Varying a nanobody against a Shewanella cyclic diguanosine monophosphate-binding protein

The target was a cyclic diguanosine monophosphate-binding protein from Shewanella: MKDKALVIDERRHFSRILFAASASIHQGENQWQTTILDLSLNGALVEEPVRFSHTGEPITLSFTLQGSDIELQMETELVHQRNHQLGLKCNIIDVDSISHLKRIVELNLGDASILNRELALFVEKHHSAD

The starting nanobody, numbered sequentially rather than by an antibody scheme, was: QVQLVESGGGLVQAGGSLKVSCAASGRTSSIAMTAWFRQAPGKEREFVSGILIGGIIHYADSVKGRFTISRDNTKNTVSLQMDSLKPEDTAVYYCAAAPHIRAGKIVPEGFDYWGQGTQVTVSS

Modelled complex:
């Protein structure tokens, strides 16, 4: 079961944290409350909010850990909507949100160094002929 | 909010070395990425090298192995050591910084703050 995650041959894959937290999503003038189901540097899976209506605009995902003043924000795009869940792919993340994510990863996995490698994957390497 | 000043450009013979530096001031704690771009006459700005929060380093293929980027957090300075210089390295070198990291390729449009540039000329 967990052996698939341990046998990581997908250097392009991002570590997922099972992370139930209240969050909001914001699209244009609209805002909804939701729950994060999992979280990674590459995005999040969230419950589809009541009356959610996608306009094609970017979706900002925001949440704050209990006991923290720091808000994690991701500018995302909707990549799938099914089973009452939204798959949100992160396109832009700021320095404060990266620091917040690093703390979450450290608390859950005991070591945040993997986030540095995932940041490298997030920023596509420039390849000429390999 | 963030000001960038390049220094260290000049004229050098092919095969020589030069170091350019970028000093940042203002809200430097908000910088997620610093990068060097260069622009030769008649060409678009192209990525040279960058350093992300956490110390992750990227190089363009054309400079890999010849250029070394480094960061001194106590001086808020990012430097580019350029060795084995070639005439095609002749360009204005720009320092750029961004408060966020954008997924995908490192392109000029992803940066909010820019220096004025420093000229590097490599004679044959």
């Amino acid at each position: 079961m967990k052996d698939k995650a341990l046998v990581i041959d997908e250097r392009r894959h991002f570590s997922r944290i099972l992370f139930a937290a209240s969050a909001s999503i914001h699209q244009g003038e609209n805002q909804w409350q939701t729950t994060i189901l999992d979280l990674s540097l590459n995005g999040a899976l969230v419950e589809e909010p009541v009356r959610f209506s996608h306009t094609g605009e970017p979706i900002t995902l925001s949440f704050t850990l209990q006991g923290s003043d720091i808000e994690l924000q991701m500018e995302t795009e909707l990549v799938h909507q099914r089973n009452h869940q939204l798959g949100l792919k992160c396109n832009i993340i700021d320095v404060d949100s990266i620091s917040h994510l690093k703390r979450i990863v450290e608390l859950n996995l005991g070591d945040a160094s993997i986030l540095n490698r995932e940041l490298a994957l997030f920023v596509e390497k420039h390849h000429s002929a390999d | 909010q963030v000001q960038l000043v390049e220094s260290g450009g000049g004229l050098v013979q092919a095969g020589g070395s030069l170091k350019v530096s970028c000093a940042a001031s203002g809200r430097t704690s908000s910088i997620a990425m610093t990068a060097w771009f260069r622009q030769a006459p008649g060409k678009e700005r192209e990525f040279v090298s960058g350093i992300l929060i956490g110390g992750i380093i990227h190089y363009a293929d054309s400079v890999k192995g010849r250029f070394t980027i480094s960061r001194d957090n106590t001086k808020n300075t990012v430097s580019l050591q350029m060795d084995s210089l070639k005439p095609e390295d002749t360009a204005v070198y720009y320092c750029a910084a961004a408060p966020h990291i954008r997924a995908g390729k490192i392109v000029p449009e992803g940066f909010d703050y820019w220096g004025q540039g420093t000229q590097v000329t490599v004679s044959s």

Every structure and every effect on binding described here was predicted by computer, and none was measured.

The first variant made two substitutions in the binder's CDR3 loop, P99L and I101L. P99 had a backbone hydrogen bond to target V95, while I101 had one to target I93 and rested against target I98 and F122. The predicted affinity conferred by the pair exceeded that of the starting design. L99 lost the hydrogen bond and only grazed the target, but L101 kept the isoleucine's contacts and also reached target V123. Leucine branches farther from the backbone than isoleucine, which may suit this hydrophobic patch, though neither change was tested alone. Both were carried forward in the running best.

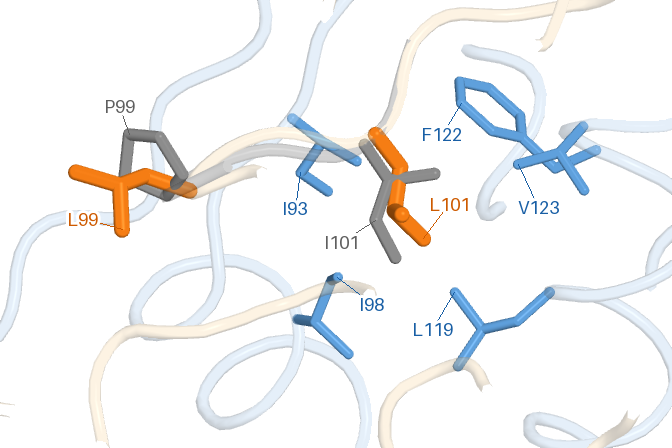
I101L and P99L near target I93, I98, F122 and V123, with old side chains in gray, new ones in orange and target residues in blue. Here and below, any dashes link polar atoms that lie close in one sampled model; some don't hold up in repeat predictions, and the text doesn't count them.

The next variant combined L101I with P108E, also in CDR3. L101 lay against target I98, F122 and V123, and P108 had no lasting contact. Following these substitutions, the binder was predicted to hold the target less tightly than the running best. I101 no longer reached target V123, and E108 found no partner. The lost packing is a plausible cause, although removing a proline could also have loosened the loop.

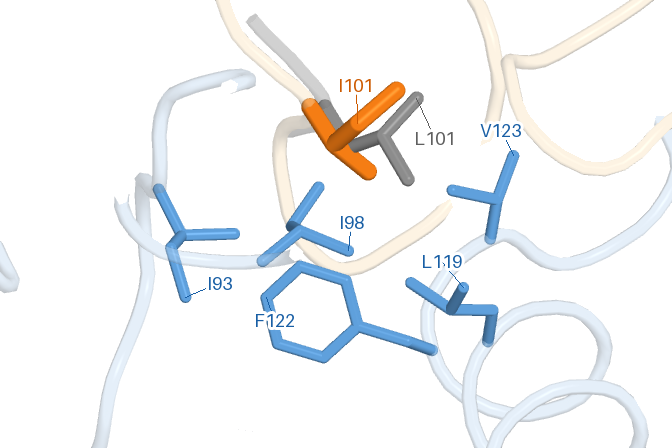
L101I among target I93, I98, L119, F122 and V123.

L101I was then paired with L52Q in CDR2, where L52 sat against target L119 and V123, sharing the latter with binder L101. With these swapped in, the nanobody ended up a weaker binder in the prediction. Q52 only brushed the target, and I101 again fell short of target V123. A new salt bridge from binder K105 to target D130 apparently could not make up for the thinner hydrophobic contact.

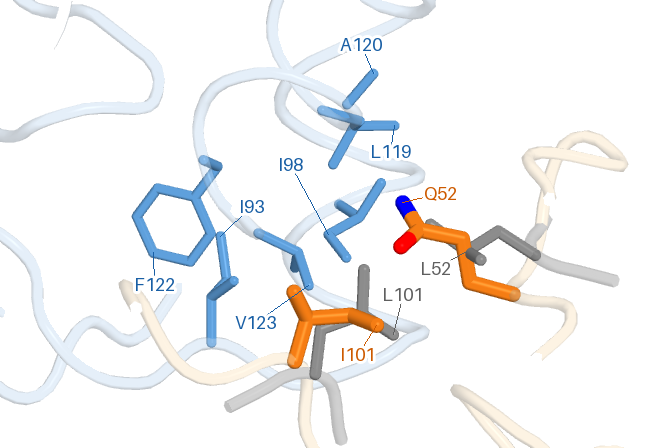
L101I and L52Q beside target I98, L119, A120, F122 and V123.

Another variant joined S29W in CDR1 to L101E. S29 just skimmed target V95, while L101 occupied the patch around target F122. With both in place, the modelled target was engaged far worse than by the running best. No reliable bound arrangement emerged, so there were no new contacts to read. Burying a charge among hydrophobic side chains is costly, which makes the glutamate a likely culprit, but the tryptophan may have contributed.

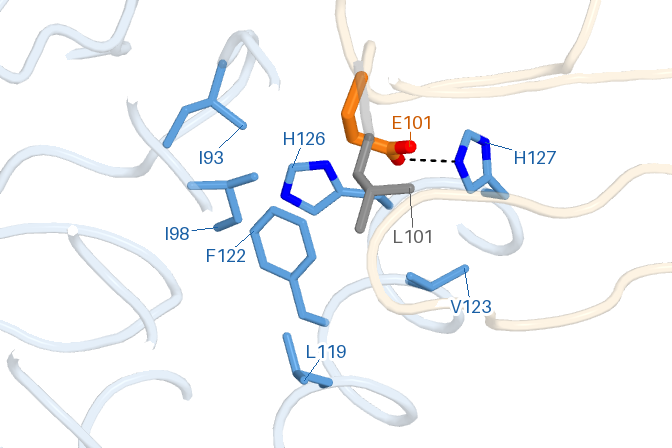
L101E with target I93, I98, L119, F122 and V123.

I57P came alone, at a CDR2 position that made no consistent contact with the target. Predicted binding moved upward. The proline did not settle against the target either, and the contact with target A120 simply passed from binder I56 to L52. That hardly explains the gain, though proline restricts the backbone and may have steadied the loop in a useful shape. I57P joined P99L and I101L in the running best.

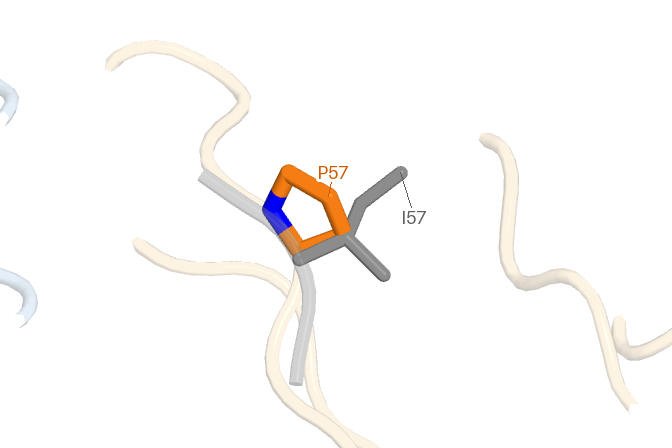
I57P, with no target residue near enough to be drawn.

On that background came L52I and L101D. L52 now touched target L119, A120 and V123, and L101 still met target I98, F122 and V123. The computed affinity of this variant trailed far behind that of the running best, and the binder could not be placed with confidence. Aspartate is short and charged, so it probably could not stand in for leucine on a nonpolar surface.

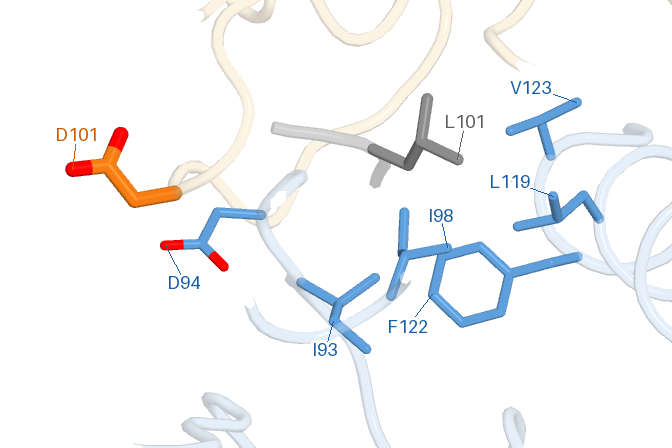
L101D laid onto the earlier design's pose, near target I93, D94, I98, F122 and V123.

L52I was next tried by itself, replacing the leucine on target L119, A120 and V123. After this substitution, the binder was expected to bind about as tightly as the running best. I52 covered the same residues, and binder I56 and H58 picked up contacts nearby. The position seemed to accept either isomer, which points to L101D as the main problem in the previous variant. The running best kept L52.

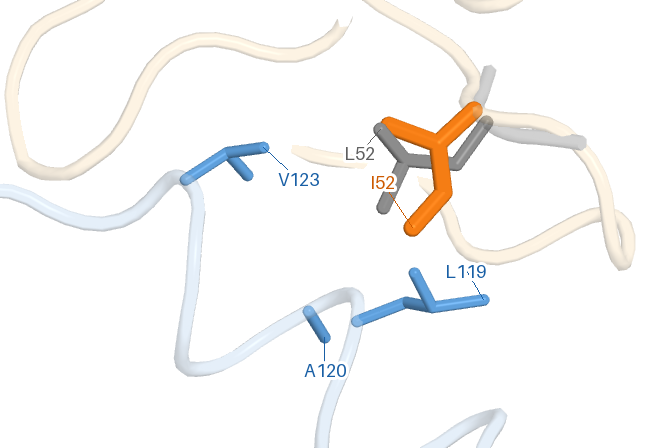
L52I against target L119, A120 and V123.

The following variant carried L99E and L101Q. L99 lightly touched target D94 and V95, and L101 lay on the hydrophobic patch. Swapping them in left a much weaker predicted binder, with no dependable model of the complex. Glutamine is neutral, so polarity alone may be unwelcome at binder position 101. A glutamate near target D94 could also have been repelled, and the two effects could not be separated.

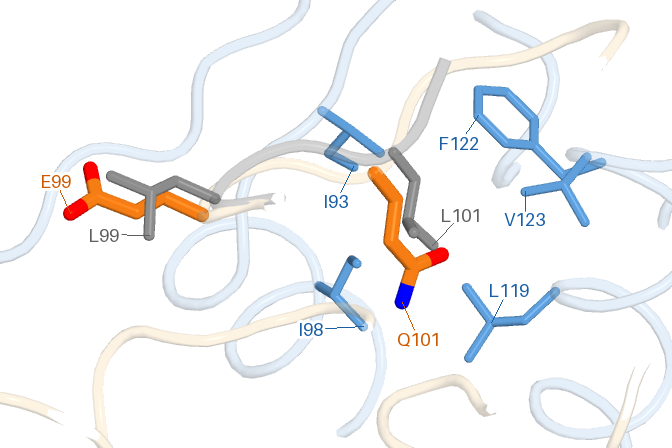
L101Q and L99E laid onto the earlier design's pose, with target I93, I98, F122 and V123.

H100R and K105G changed CDR3 elsewhere. H100 lay along target I92, I93 and D94, and K105 made a backbone hydrogen bond to target V123. With these in place, the target was predicted to be engaged about as well as by the running best. R100 formed a salt bridge with target E75 but stopped packing against target I93, perhaps an even trade. G105 kept the hydrogen bond, which needs no side chain. The variant was not carried forward.

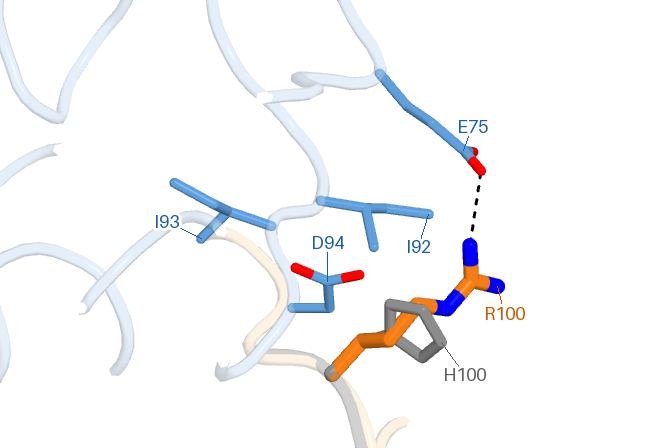
H100R beside target E75, I92, I93 and D94.

Then came A32G in CDR1 with L101Y. A32 had marginal contact with target V95, and L101 nestled against target I98, F122 and V123. Predicted binding went steeply downward, and no trustworthy pose was found. Tyrosine may be too bulky for the space that leucine filled, or its hydroxyl too polar, while glycine could have made CDR1 floppier.

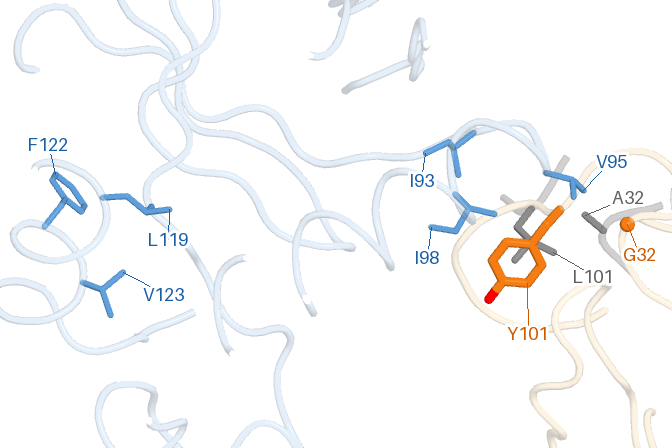
L101Y and A32G with target I93, V95, I98, F122 and V123.

L99F, on its own, replaced the leucine that grazed target D94 and V95. The predicted affinity it conferred roughly equalled that of the running best. The ring made only glancing contact with target I93, D94 and V95, suggesting that extra hydrophobic bulk has little to grip here. L99 stayed.

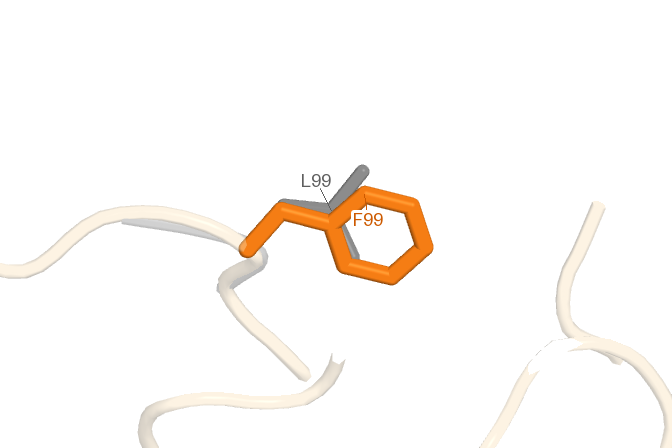
L99F, with no target residue close enough to appear.

The next pair was L52F and I106Q. L52 leaned on target L119, A120 and V123, and I106 in CDR3 also met target V123. Following the two substitutions, the modelled binder bound less tightly than the running best. Both new side chains kept those partners, but binder K105 lost its backbone hydrogen bond to target V123. The larger ring may have nudged the interface, or the polar glutamine may have been a poorer neighbour for valine.

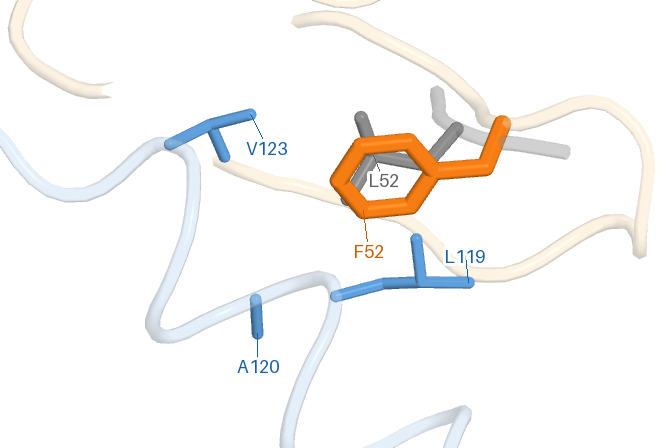
L52F against target L119, A120 and V123.

S29W returned alongside L101S, again changing the serine at the edge of target V95 and the leucine on target I98, F122 and V123. With these swapped in, the design ended up a far weaker binder by prediction, and its position on the target was uncertain. A small, polar serine would probably leave the hydrophobic patch poorly covered, though the tryptophan's share again remained unknown.

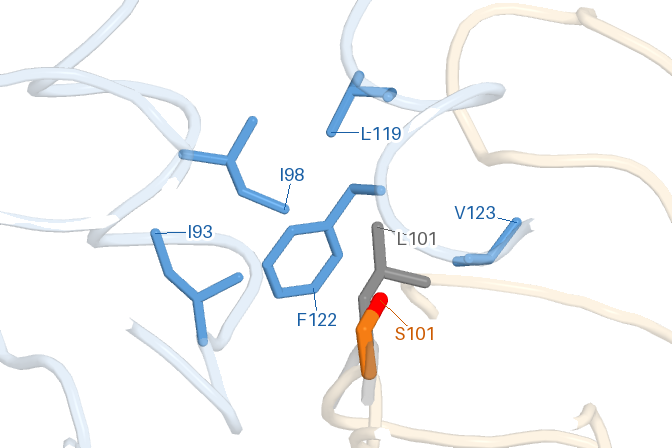
L101S laid onto the earlier design's pose, near target I93, I98, L119, F122 and V123.

A32M was combined with L52I. A32 scarcely reached target V95, while L52 spanned target L119, A120 and V123. With this pair in place, computed engagement of the target was far worse than for the running best. M32 pressed against target D94 and V95, but I52 held only target L119. Binder I53 lost target V95, binder L101 lost target I98, and the hydrogen bond from binder K105 disappeared. Since L52I alone had been neutral, the long methionine probably displaced the binder, by itself or together with the isoleucine.

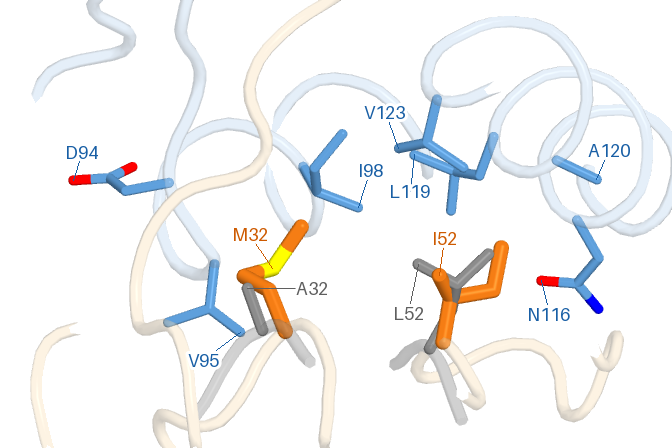
L52I and A32M with target D94, V95, I98, L119, A120 and V123.

Another variant brought I31L in CDR1 and A103L in CDR3. I31 brushed target V95, and A103 sat against target N91 and F122, with a backbone hydrogen bond to the former. The direction for predicted binding was sharply downward. L31 still only brushed the valine, while L103 kept the alanine's contacts and added target K89, so the contacts do not explain the drop. Crowding at binder position 103 is one possibility, but an effect of I31L cannot be excluded.

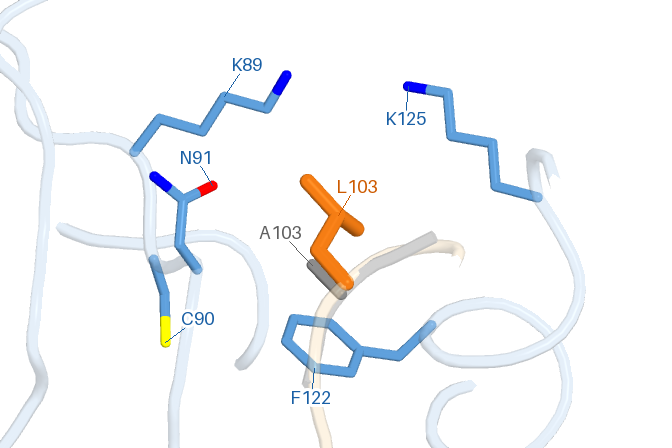
A103L among target K89, C90, N91, F122 and K125.

S29W was also tried with R102S. S29 lay at the fringe of target V95, and R102 rested on target I92. The affinity predicted for the pair fell far short of the running best. W29 made no more than slight contact, and S102 only skimmed target N91, I92, F122 and V123. Arginine's long carbon stem may have supplied packing that serine could not. However, every variant containing S29W fared badly, so the tryptophan remained a suspect too.

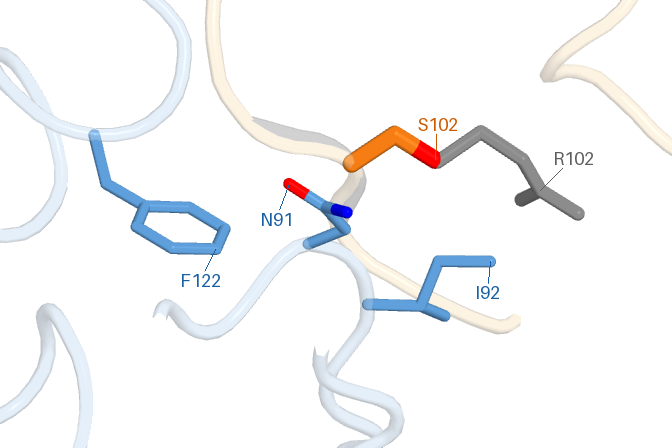
R102S near target N91, I92 and F122.

H58R in CDR2 was paired with H100R. H58 touched target E124, and H100 ran along target I92, I93 and D94. Following these substitutions, the binder was predicted to bind more tightly than the running best. R58 formed a salt bridge with target E124 and took over target A120 from binder L52. R100 kept the histidine's contacts, this time without a bridge to target E75. The new charge pair is an appealing explanation, especially as H100R had brought no gain alongside K105G, but neither arginine was tested alone. Both were kept.

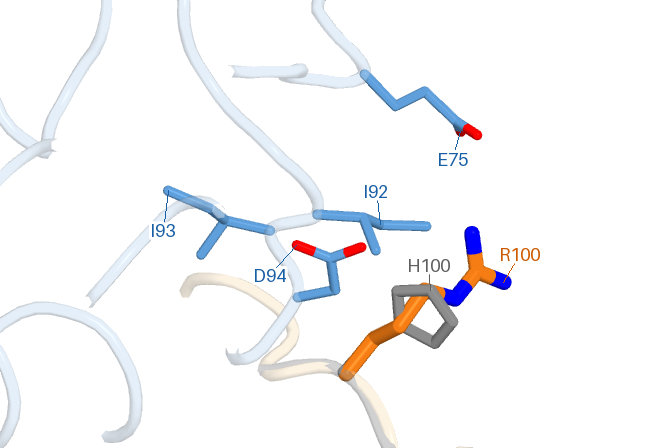
H100R with target E75, I92, I93 and D94.

That variant was the best overall. It carried I57P, H58R, P99L, H100R and I101L, had a confidently modelled interface, and was predicted to bind far better than the starting design. Its sequence was: QVQLVESGGGLVQAGGSLKVSCAASGRTSSIAMTAWFRQAPGKEREFVSGILIGGIPRYADSVKGRFTISRDNTKNTVSLQMDSLKPEDTAVYYCAAALRLRAGKIVPEGFDYWGQGTQVTVSS

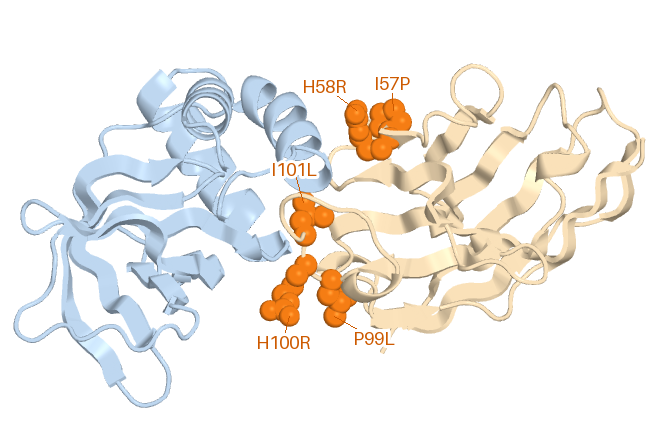
The whole final complex, with the target in pale blue, the binder in pale orange and the side chains that differ from the start as orange spheres.

Against this target, the predictions favor a binder that covers the hydrophobic surface of target I98, L119, F122 and V123 with medium-sized aliphatic side chains. Leucine looked best at binder position 101, and either leucine or isoleucine served at 52, supported by binder I53, I56 and I106. Backbone hydrogen bonds also carried the interface, linking binder 101, 103, 104 and 105 to target I93, N91, F122 and V123 respectively. Around this core, the predictions favor proline at binder 57 and arginines at 58 and 100 together, with the one at 58 facing target E124. Binder position 99 accepted leucine or phenylalanine about equally.

The predictions argue most consistently against charged, polar or tyrosine side chains at binder 101. With less certainty, because each came paired with another change, they also disfavor glutamine or phenylalanine at binder 52, glutamine at 106, serine at 102, and added bulk at 29, 32 or 103. Methionine at 32 and leucine at 103 both gained contacts in variants whose predicted binding fell sharply, so alanine remains the better-supported choice at each.